The starting design is a 65-residue minibinder with two helices, and modelling finds no reliable way to seat it on its target, the bacterial UPF0125 protein NCTC1659_02169. All structures and binding outcomes here are computed estimates, and none has been measured.

Target sequence: MINIEIAYALPDKYYLKKLQVEEGTIIQAAIFQSGILQEFTEIDLRENKVGIFSRPAKLTDTVNKGDRIEIYRPLFADPKEIRRKRAEQQQKELEEQKKAEKSAKKLAKQTALSSQQSISSQE

Starting design, which serves as the current lead at the outset: DDDDDDEEIELLFNRALVLAIRIIEDIDKILGKNGNGKFGEIFKKKLFIIVYQIAEKIMLAFLLQ

A model of the two together, with the target as the first chain:
């Protein structure tokens, strides 16, 4: 029997449990033996990635004495979708800046023309 | 290529959370030495929520560049 730990973090709580498993036990079996899947029904080993000491691991990898199995929560938002929305917002801000700059140039030109006309009319 | 970077950032986020769990549990052992642990559960929960929120914001900042 070997001693291992299982850790799982959520936004509002965390799970850390020590358990004993036989040598040669794979990560999947250790997770089943721990009972964590009954406490956290949202965990799906087909969806949730796992690791050992912050290194990615496969469910079929064997555990060693003193290992900490880590179950990772999926990102709540798709990173590619977040990047796309960010790029769209930056493009909109750039277009608004160009529009404001063009309007400022138009106003400056109009002001300069009015001043030129006023100078000419003073005589 | 972008998928590999996203996986590495996600692993860094998860590493930080696991380290925070260890730190919180170590602090709880120190504070709970006086016997009954009444303080520890509320404090651990509040501290973990704060650490999670900070780590998530940092991870999202890396993903968004």
């Amino acid at each position: 029997m070997i001693n291992i730990e299982i850790a799982y973090a959520l936004p509002d709580k965390y799970y850390l449990k020590k358990l004993q498993v036989e040598e040669g036990t794979i990560i999947q079996a250790a997770i089943f033996q721990s009972g964590i899947l009954q406490e956290f029904t949202e965990i799906d080993l087909r969806e949730n990635k796992v690791g050992i000491f912050s290194r990615p691991a496969k469910l079929t990898d064997t555990v060693n004495k003193g290992d900490r199995i880590e179950i990772y929560r999926p990102l709540f938002a798709d990173p590619k979708e977040i990047r796309r929305k960010r790029a769209e917002q930056q493009q909109k801000e750039l277009e608004e800046q160009k529009k404001a700059e063009k309007s400022a140039k138009k106003l400056a030109k109009q002001t300069a023309l009015s001043s030129q006309q006023s100078i000419s009319s003073q005589e | 290529d972008d998928d590999d970077d996203d996986e590495e950032i996600e692993l860094l986020f998860n590493r930080a959370l696991v380290l925070a769990i260890r730190i919180i549990e170590d602090i709880d052992k120190i504070l709970g030495k006086n016997g009954n642990g009444k303080f520890g559960e509320i404090f651990k929960k509040k501290l973990f929520i704060i650490v999670y929120q900070i780590a998530e914001k940092i991870m999202l900042a890396f993903l968004l560049q």

## Trial 1: Val18→Glu/Arg22→Val

After Val18→Glu/Arg22→Val, the predicted affinity for the target is lower. These binder positions lie a turn apart on helix 1, which gains a negative charge and loses a positive one. Neither version docks reliably, so contacts cannot explain the drop.

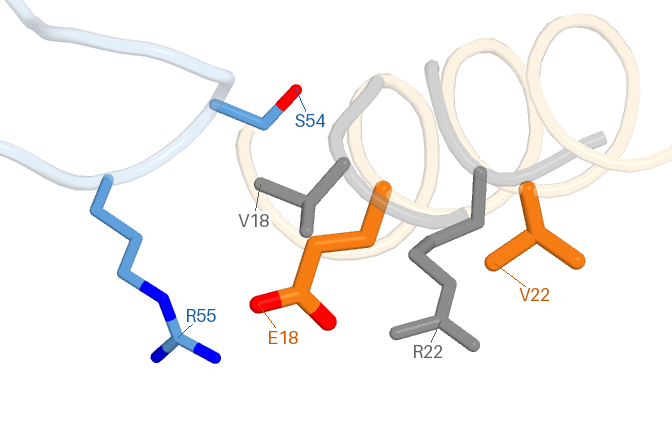
Val18→Glu/Arg22→Val near target Ser54 and Arg55, with the old binder laid onto the new pose, old side chains in gray, new ones in orange and target residues in blue. Dashes in these pictures mark polar contacts in a single prediction; the description keeps to bonds found in a majority of the models.

## Trial 2: Tyr52→Phe/Glu56→Lys

Binding after Tyr52→Phe/Glu56→Lys is predicted to be worse than that of the current lead. On helix 2, an aromatic ring loses its hydroxyl and a nearby charge is reversed. The pose stays uncertain, and either change could be responsible.

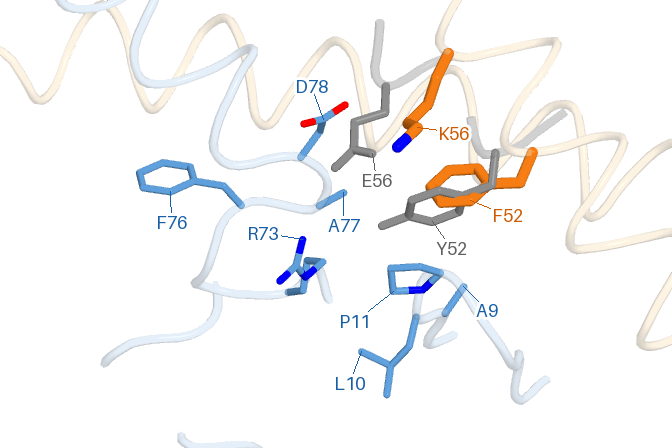
Tyr52→Phe/Glu56→Lys with target Leu10, Pro11, Arg73 and Phe76.

## Trial 3: Asp2→Ser/Ile21→Gly

The Asp2→Ser/Ile21→Gly variant is a weaker predicted binder than the current lead. Helix 1 loses an acid near its start and a hydrophobic side chain further along. Glycine tends to destabilize helices, a possible cause, though there are no dependable contacts to inspect.

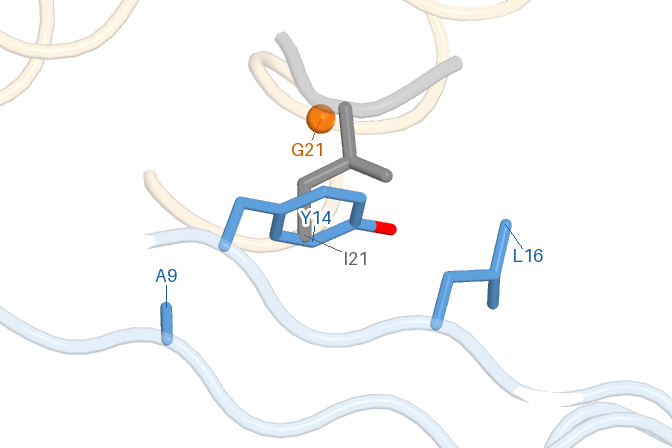
Ile21→Gly with target Ala9, Tyr14 and Leu16.

## Trial 4: Glu25→Phe/Tyr52→Phe

When Glu25→Phe/Tyr52→Phe is applied, binding is expected to weaken. Phenylalanine replaces a more polar residue on each helix, and the placement remains unresolved. Both variants with Phe52 have lost ground, but each carries a second change, so the missing hydroxyl is only a suspect.

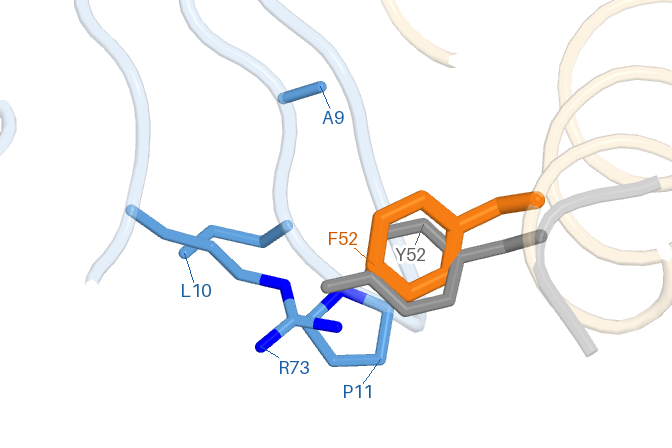
Tyr52→Phe with target Ala9, Leu10, Pro11 and Arg73.

## Trial 5: Lys45→Arg/Ile49→Tyr

Against the current lead, the Lys45→Arg/Ile49→Tyr variant ties on predicted affinity. Helix 2 keeps its positive charge at position 45 and gains an aromatic ring a turn away, without settling onto the target. A tie, like a loss, leaves the current lead in place.

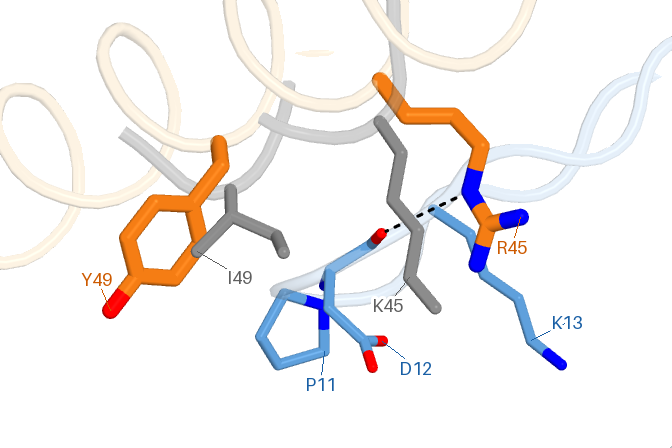
Lys45→Arg/Ile49→Tyr with target Pro11, Asp12 and Lys13.

## Trial 6: Leu60→Tyr

Leu60→Tyr amounts to a neutral change in predicted binding. A larger, partly polar ring replaces an aliphatic side chain late in helix 2, and still no definite interface emerges.

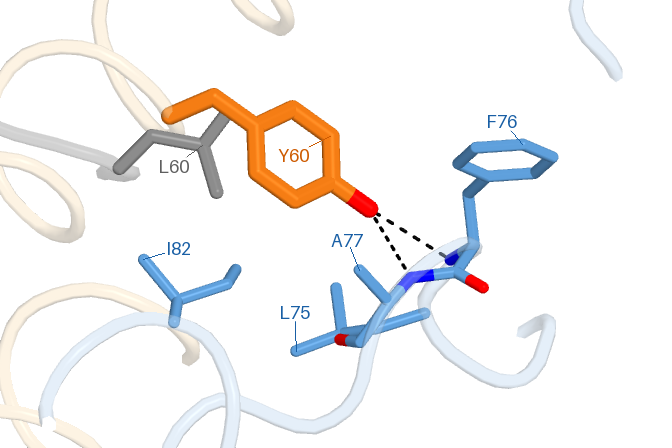
Leu60→Tyr with target Leu75, Phe76, Ala77 and Ile82.

## Trial 7: Asp2→Glu/Asp3→Pro

After Asp2→Glu/Asp3→Pro, the computed affinity is about the same. Both changes sit at the acidic tip of helix 1. Neither new residue touches the target consistently, which may be why they matter little.

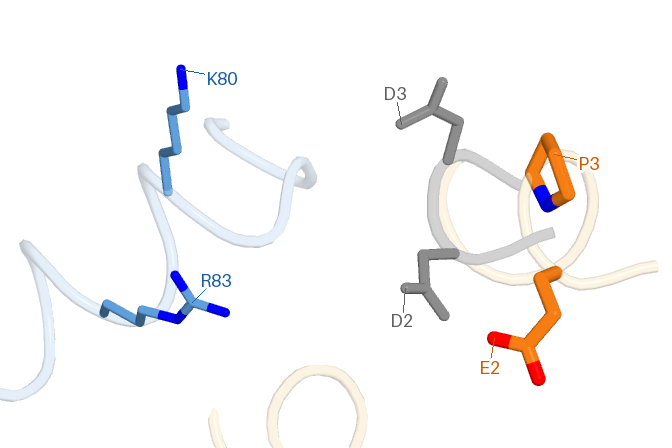
Asp2→Glu/Asp3→Pro with target Lys80 and Arg83.

## Trial 8: Asp6→Tyr/Ile49→Phe

Modelled binding after Asp6→Tyr/Ile49→Phe is on par with that of the current lead. The old residues had no assignable contacts. Now binder Tyr6, on helix 1, hydrogen-bonds to the backbone of target Phe76 and rests against that residue and Ile82, while binder Phe49, on helix 2, grazes target Pro11 and Asp12. Plausible contacts alone do not ensure a gain, and neither change is kept.

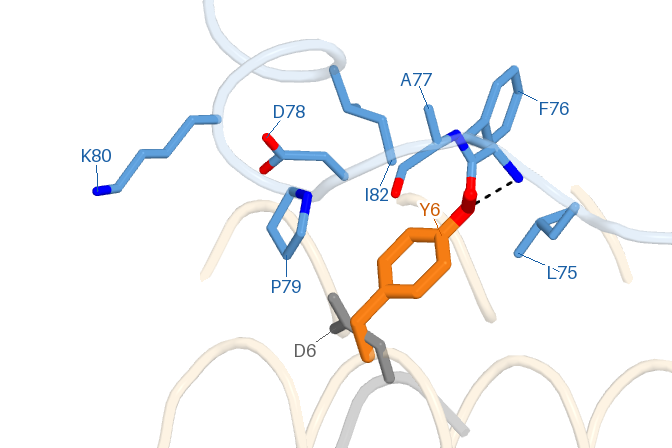
Asp6→Tyr with target Phe76, Pro79 and Ile82.

## Trial 9: Lys44→Trp/Leu60→Val

The Lys44→Trp/Leu60→Val variant is predicted to bind more weakly than the current lead. Helix 2 trades a charge for a bulky ring, and a leucine for the less helix-friendly valine. Without a trustworthy pose, the cause remains open.

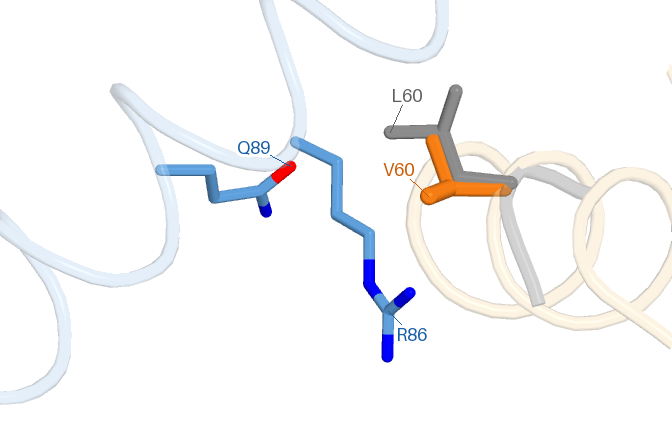
Leu60→Val near target Arg86 and Gln89, with the old binder laid onto the new pose.

## Trial 10: Lys45→Phe

With Lys45→Phe applied, the hold on the target is expected to weaken. Arginine at this helix 2 position was part of a tie, so a charged side chain may suit it better than a hydrophobic ring. No reliable contacts are available to confirm this.

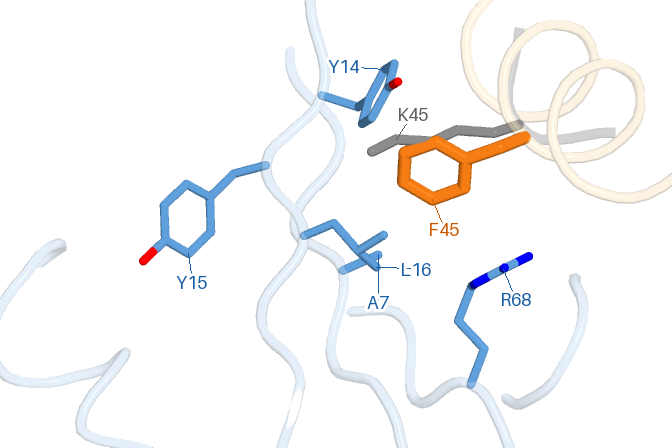
Lys45→Phe near target Tyr14, Leu16 and Arg68, with the old binder laid onto the new pose.

## Trial 11: Glu56→Val

Against the current lead, the Glu56→Val variant loses on predicted affinity. Lysine here also belonged to a losing variant, suggesting that this helix 2 position prefers glutamate, although the uncertain poses cannot show why. The starting design remains the current lead.

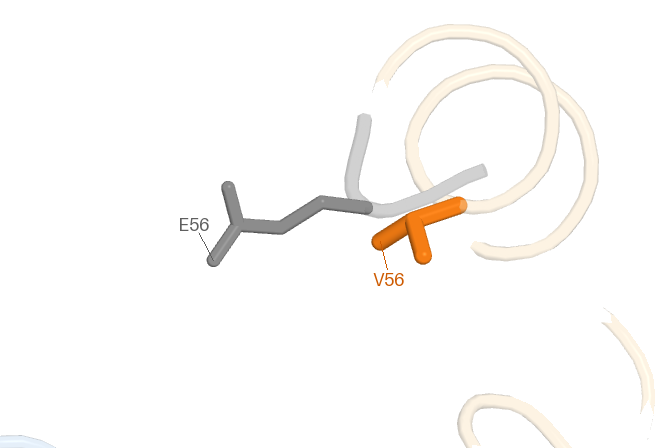
Glu56→Val, with the old binder laid onto the new pose and no target residue close enough to draw.

## Trial 12: Glu10→Asn/Arg15→Ile

The predicted verdict on Glu10→Asn/Arg15→Ile is an improvement. Helix 1, unplaced in the starting design, now has a defined seat. Binder Asn10 hydrogen-bonds to the backbone of target Arg73 and lies against Leu75, while binder Ile15 packs against target Ser54 and Tyr72.

A neutral amide can both donate and accept hydrogen bonds, which may suit this loop backbone better than a carboxylate does. Isoleucine offers the target's tyrosine a compact nonpolar surface in place of a long, charged chain. The credit cannot be divided between them, and both are carried forward into the current lead.

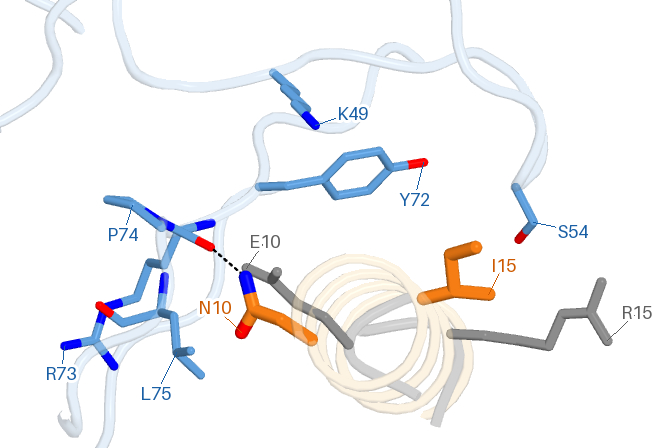
Glu10→Asn/Arg15→Ile with target Ser54, Tyr72, Arg73 and Leu75.

## Trial 13: Asn14→Ile

After Asn14→Ile, the predicted affinity is far lower. Binder Asn14, one turn along from Asn10, packs against target Tyr72 and also hydrogen-bonds to the backbone of Arg73. With isoleucine there, the binder no longer docks reliably. An isoleucine side chain cannot make that hydrogen bond, so the amide probably anchors helix 1. Asn14 stays.

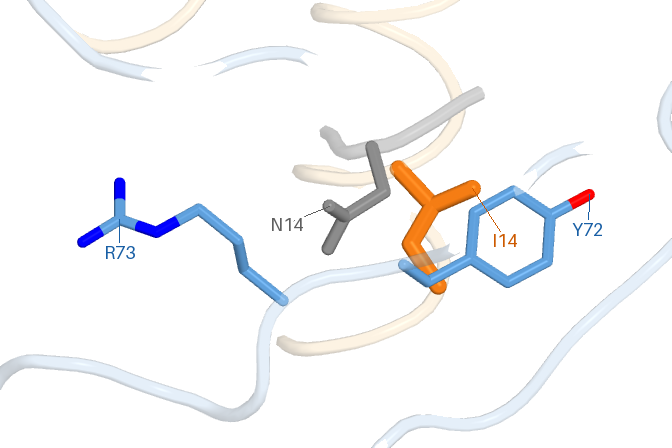
Asn14→Ile near target Tyr72 and Arg73, with the variant laid onto the earlier design's pose.

## Trial 14: Val18→Asn/Met59→Lys

Computed binding after Val18→Asn/Met59→Lys roughly matches that of the current lead. On helix 1, Val18 touches target Arg68 and Glu70, whereas Asn18 keeps only Glu70. On helix 2, Met59 lies against target Phe76, whereas Lys59 merely brushes target Leu75.

Elsewhere, binder Leu11 gains target Pro56, while binder Ile15 and Ile21 lose target Tyr72 and Leu16 respectively. The thinner packing does not readily explain a tie. Neither change is kept.

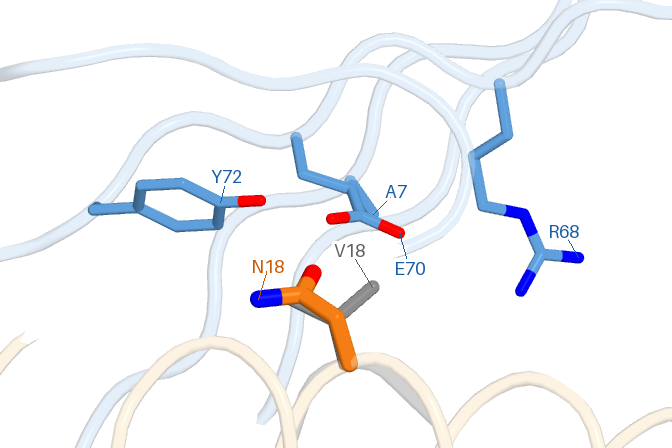
Val18→Asn with target Ala7, Arg68, Glu70 and Tyr72.

## Trial 15: Val18→Met/Leu64→Ala

The Val18→Met/Leu64→Ala variant is predicted to be a far stronger binder than the current lead. Where binder Val18 met target Arg68 and Glu70, Met18 spans Ala7, Glu70 and Tyr72. Its long, flexible, nonpolar side chain may fit this surface of strands and adjoining loop better than the shorter valine or asparagine.

At the end of helix 2, Leu64 lay against Ile82, Arg83 and Arg86 of the target's helix. Ala64 retains only Arg86, and binder Leu63 takes up target Ile82, perhaps because its smaller neighbor makes room. Binder Leu11 also gains target Pro56, while binder Ile15 loses target Tyr72 and binder Ile21 loses target Ala9 and Leu16. Neither change is tested alone, so the gain belongs to the pair, and both join the current lead.

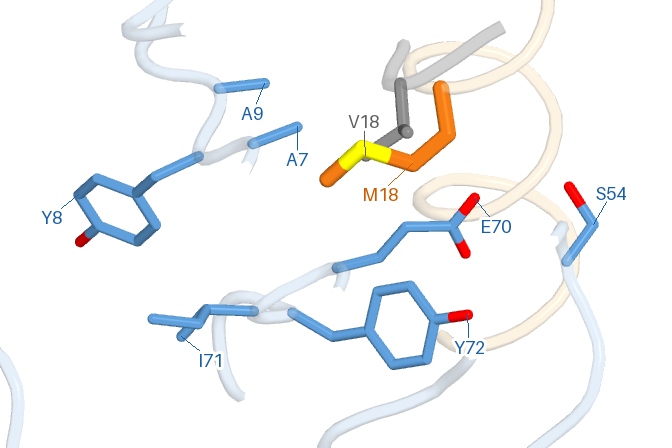
Val18→Met with target Ala7, Glu70 and Tyr72.

## Trial 16: Asp5→Arg

When Asp5→Arg is applied, binding is expected to strengthen. Binder Asp5, early in helix 1, has no lasting contact with the target, and Arg5 comes close to target Arg83. Like charges ordinarily repel, so this contact does not explain the gain. Arginine might instead ease repulsion within the binder's very acidic opening stretch. The change is kept.

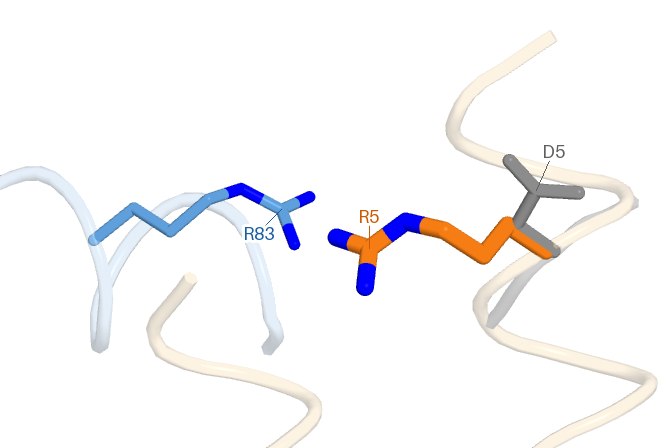
Asp5→Arg with target Arg83.

## Trial 17: Gln53→Asn/Leu60→Ile

Against the current lead, the Gln53→Asn/Leu60→Ile variant ties on computed affinity. Both are conservative changes on helix 2. Position 53 makes no consistent target contact in either form. Binder Leu60 skims target Ala77 and Ile82, and Ile60 skims only the latter. Such marginal contacts plausibly leave little to gain or lose, and neither change is adopted.

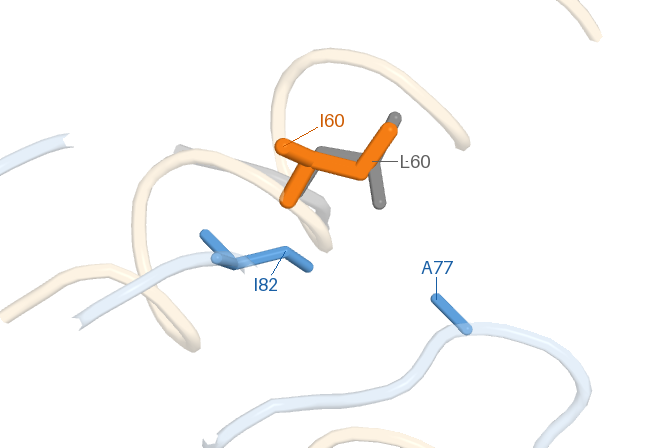
Leu60→Ile with target Ala77 and Ile82.

## The final design

The best design overall comes from trial 16 and carries Asp5→Arg/Glu10→Asn/Arg15→Ile/Val18→Met/Leu64→Ala. It is predicted to bind far better than the start, with a confidently modelled interface.

Final sequence: DDDDRDEEINLLFNIALMLAIRIIEDIDKILGKNGNGKFGEIFKKKLFIIVYQIAEKIMLAFLAQ

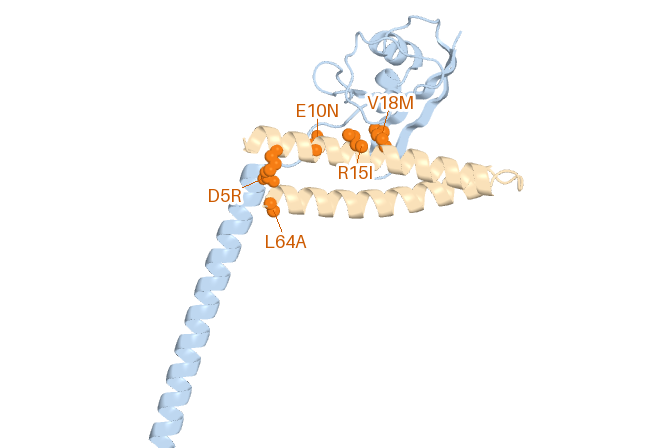
The whole final complex, with the target in pale blue, the binder in pale orange and side chains that differ from the start as orange spheres.

## What this target wants

The predictions favor a helix that presents small amides to the backbone of target Arg73, with nonpolar packing alongside. Binder Asn10 and Asn14 supply the hydrogen bonds, with the clearest evidence for Asn14. Binder Leu11, Ile15 and Met18 together cover target Pro56, Ser54, Tyr72, Ala7 and Glu70, and a long, flexible side chain appears to suit position 18. Further along, binder Ile21, Ile24 and Glu25 gather around target Tyr14.

On helix 2, the modelled interface uses the aromatic Phe48 and Tyr52 against the target stretch from Ala9 to Tyr14, and binder Glu56 and Met59 against target Phe76. Binder Leu63 and a small residue at 64 meet the target's helix, whose Lys80 and Arg83 form salt bridges with binder Asp3 and Asp6 respectively. Arginine is favored over aspartate at binder position 5, for reasons that remain unclear.

Above all, the predictions argue against replacing the amide at binder position 14 with a hydrophobic side chain such as isoleucine. More tentatively, since the evidence comes from poorly placed designs, they also disfavor phenylalanine at 45 and valine at 56.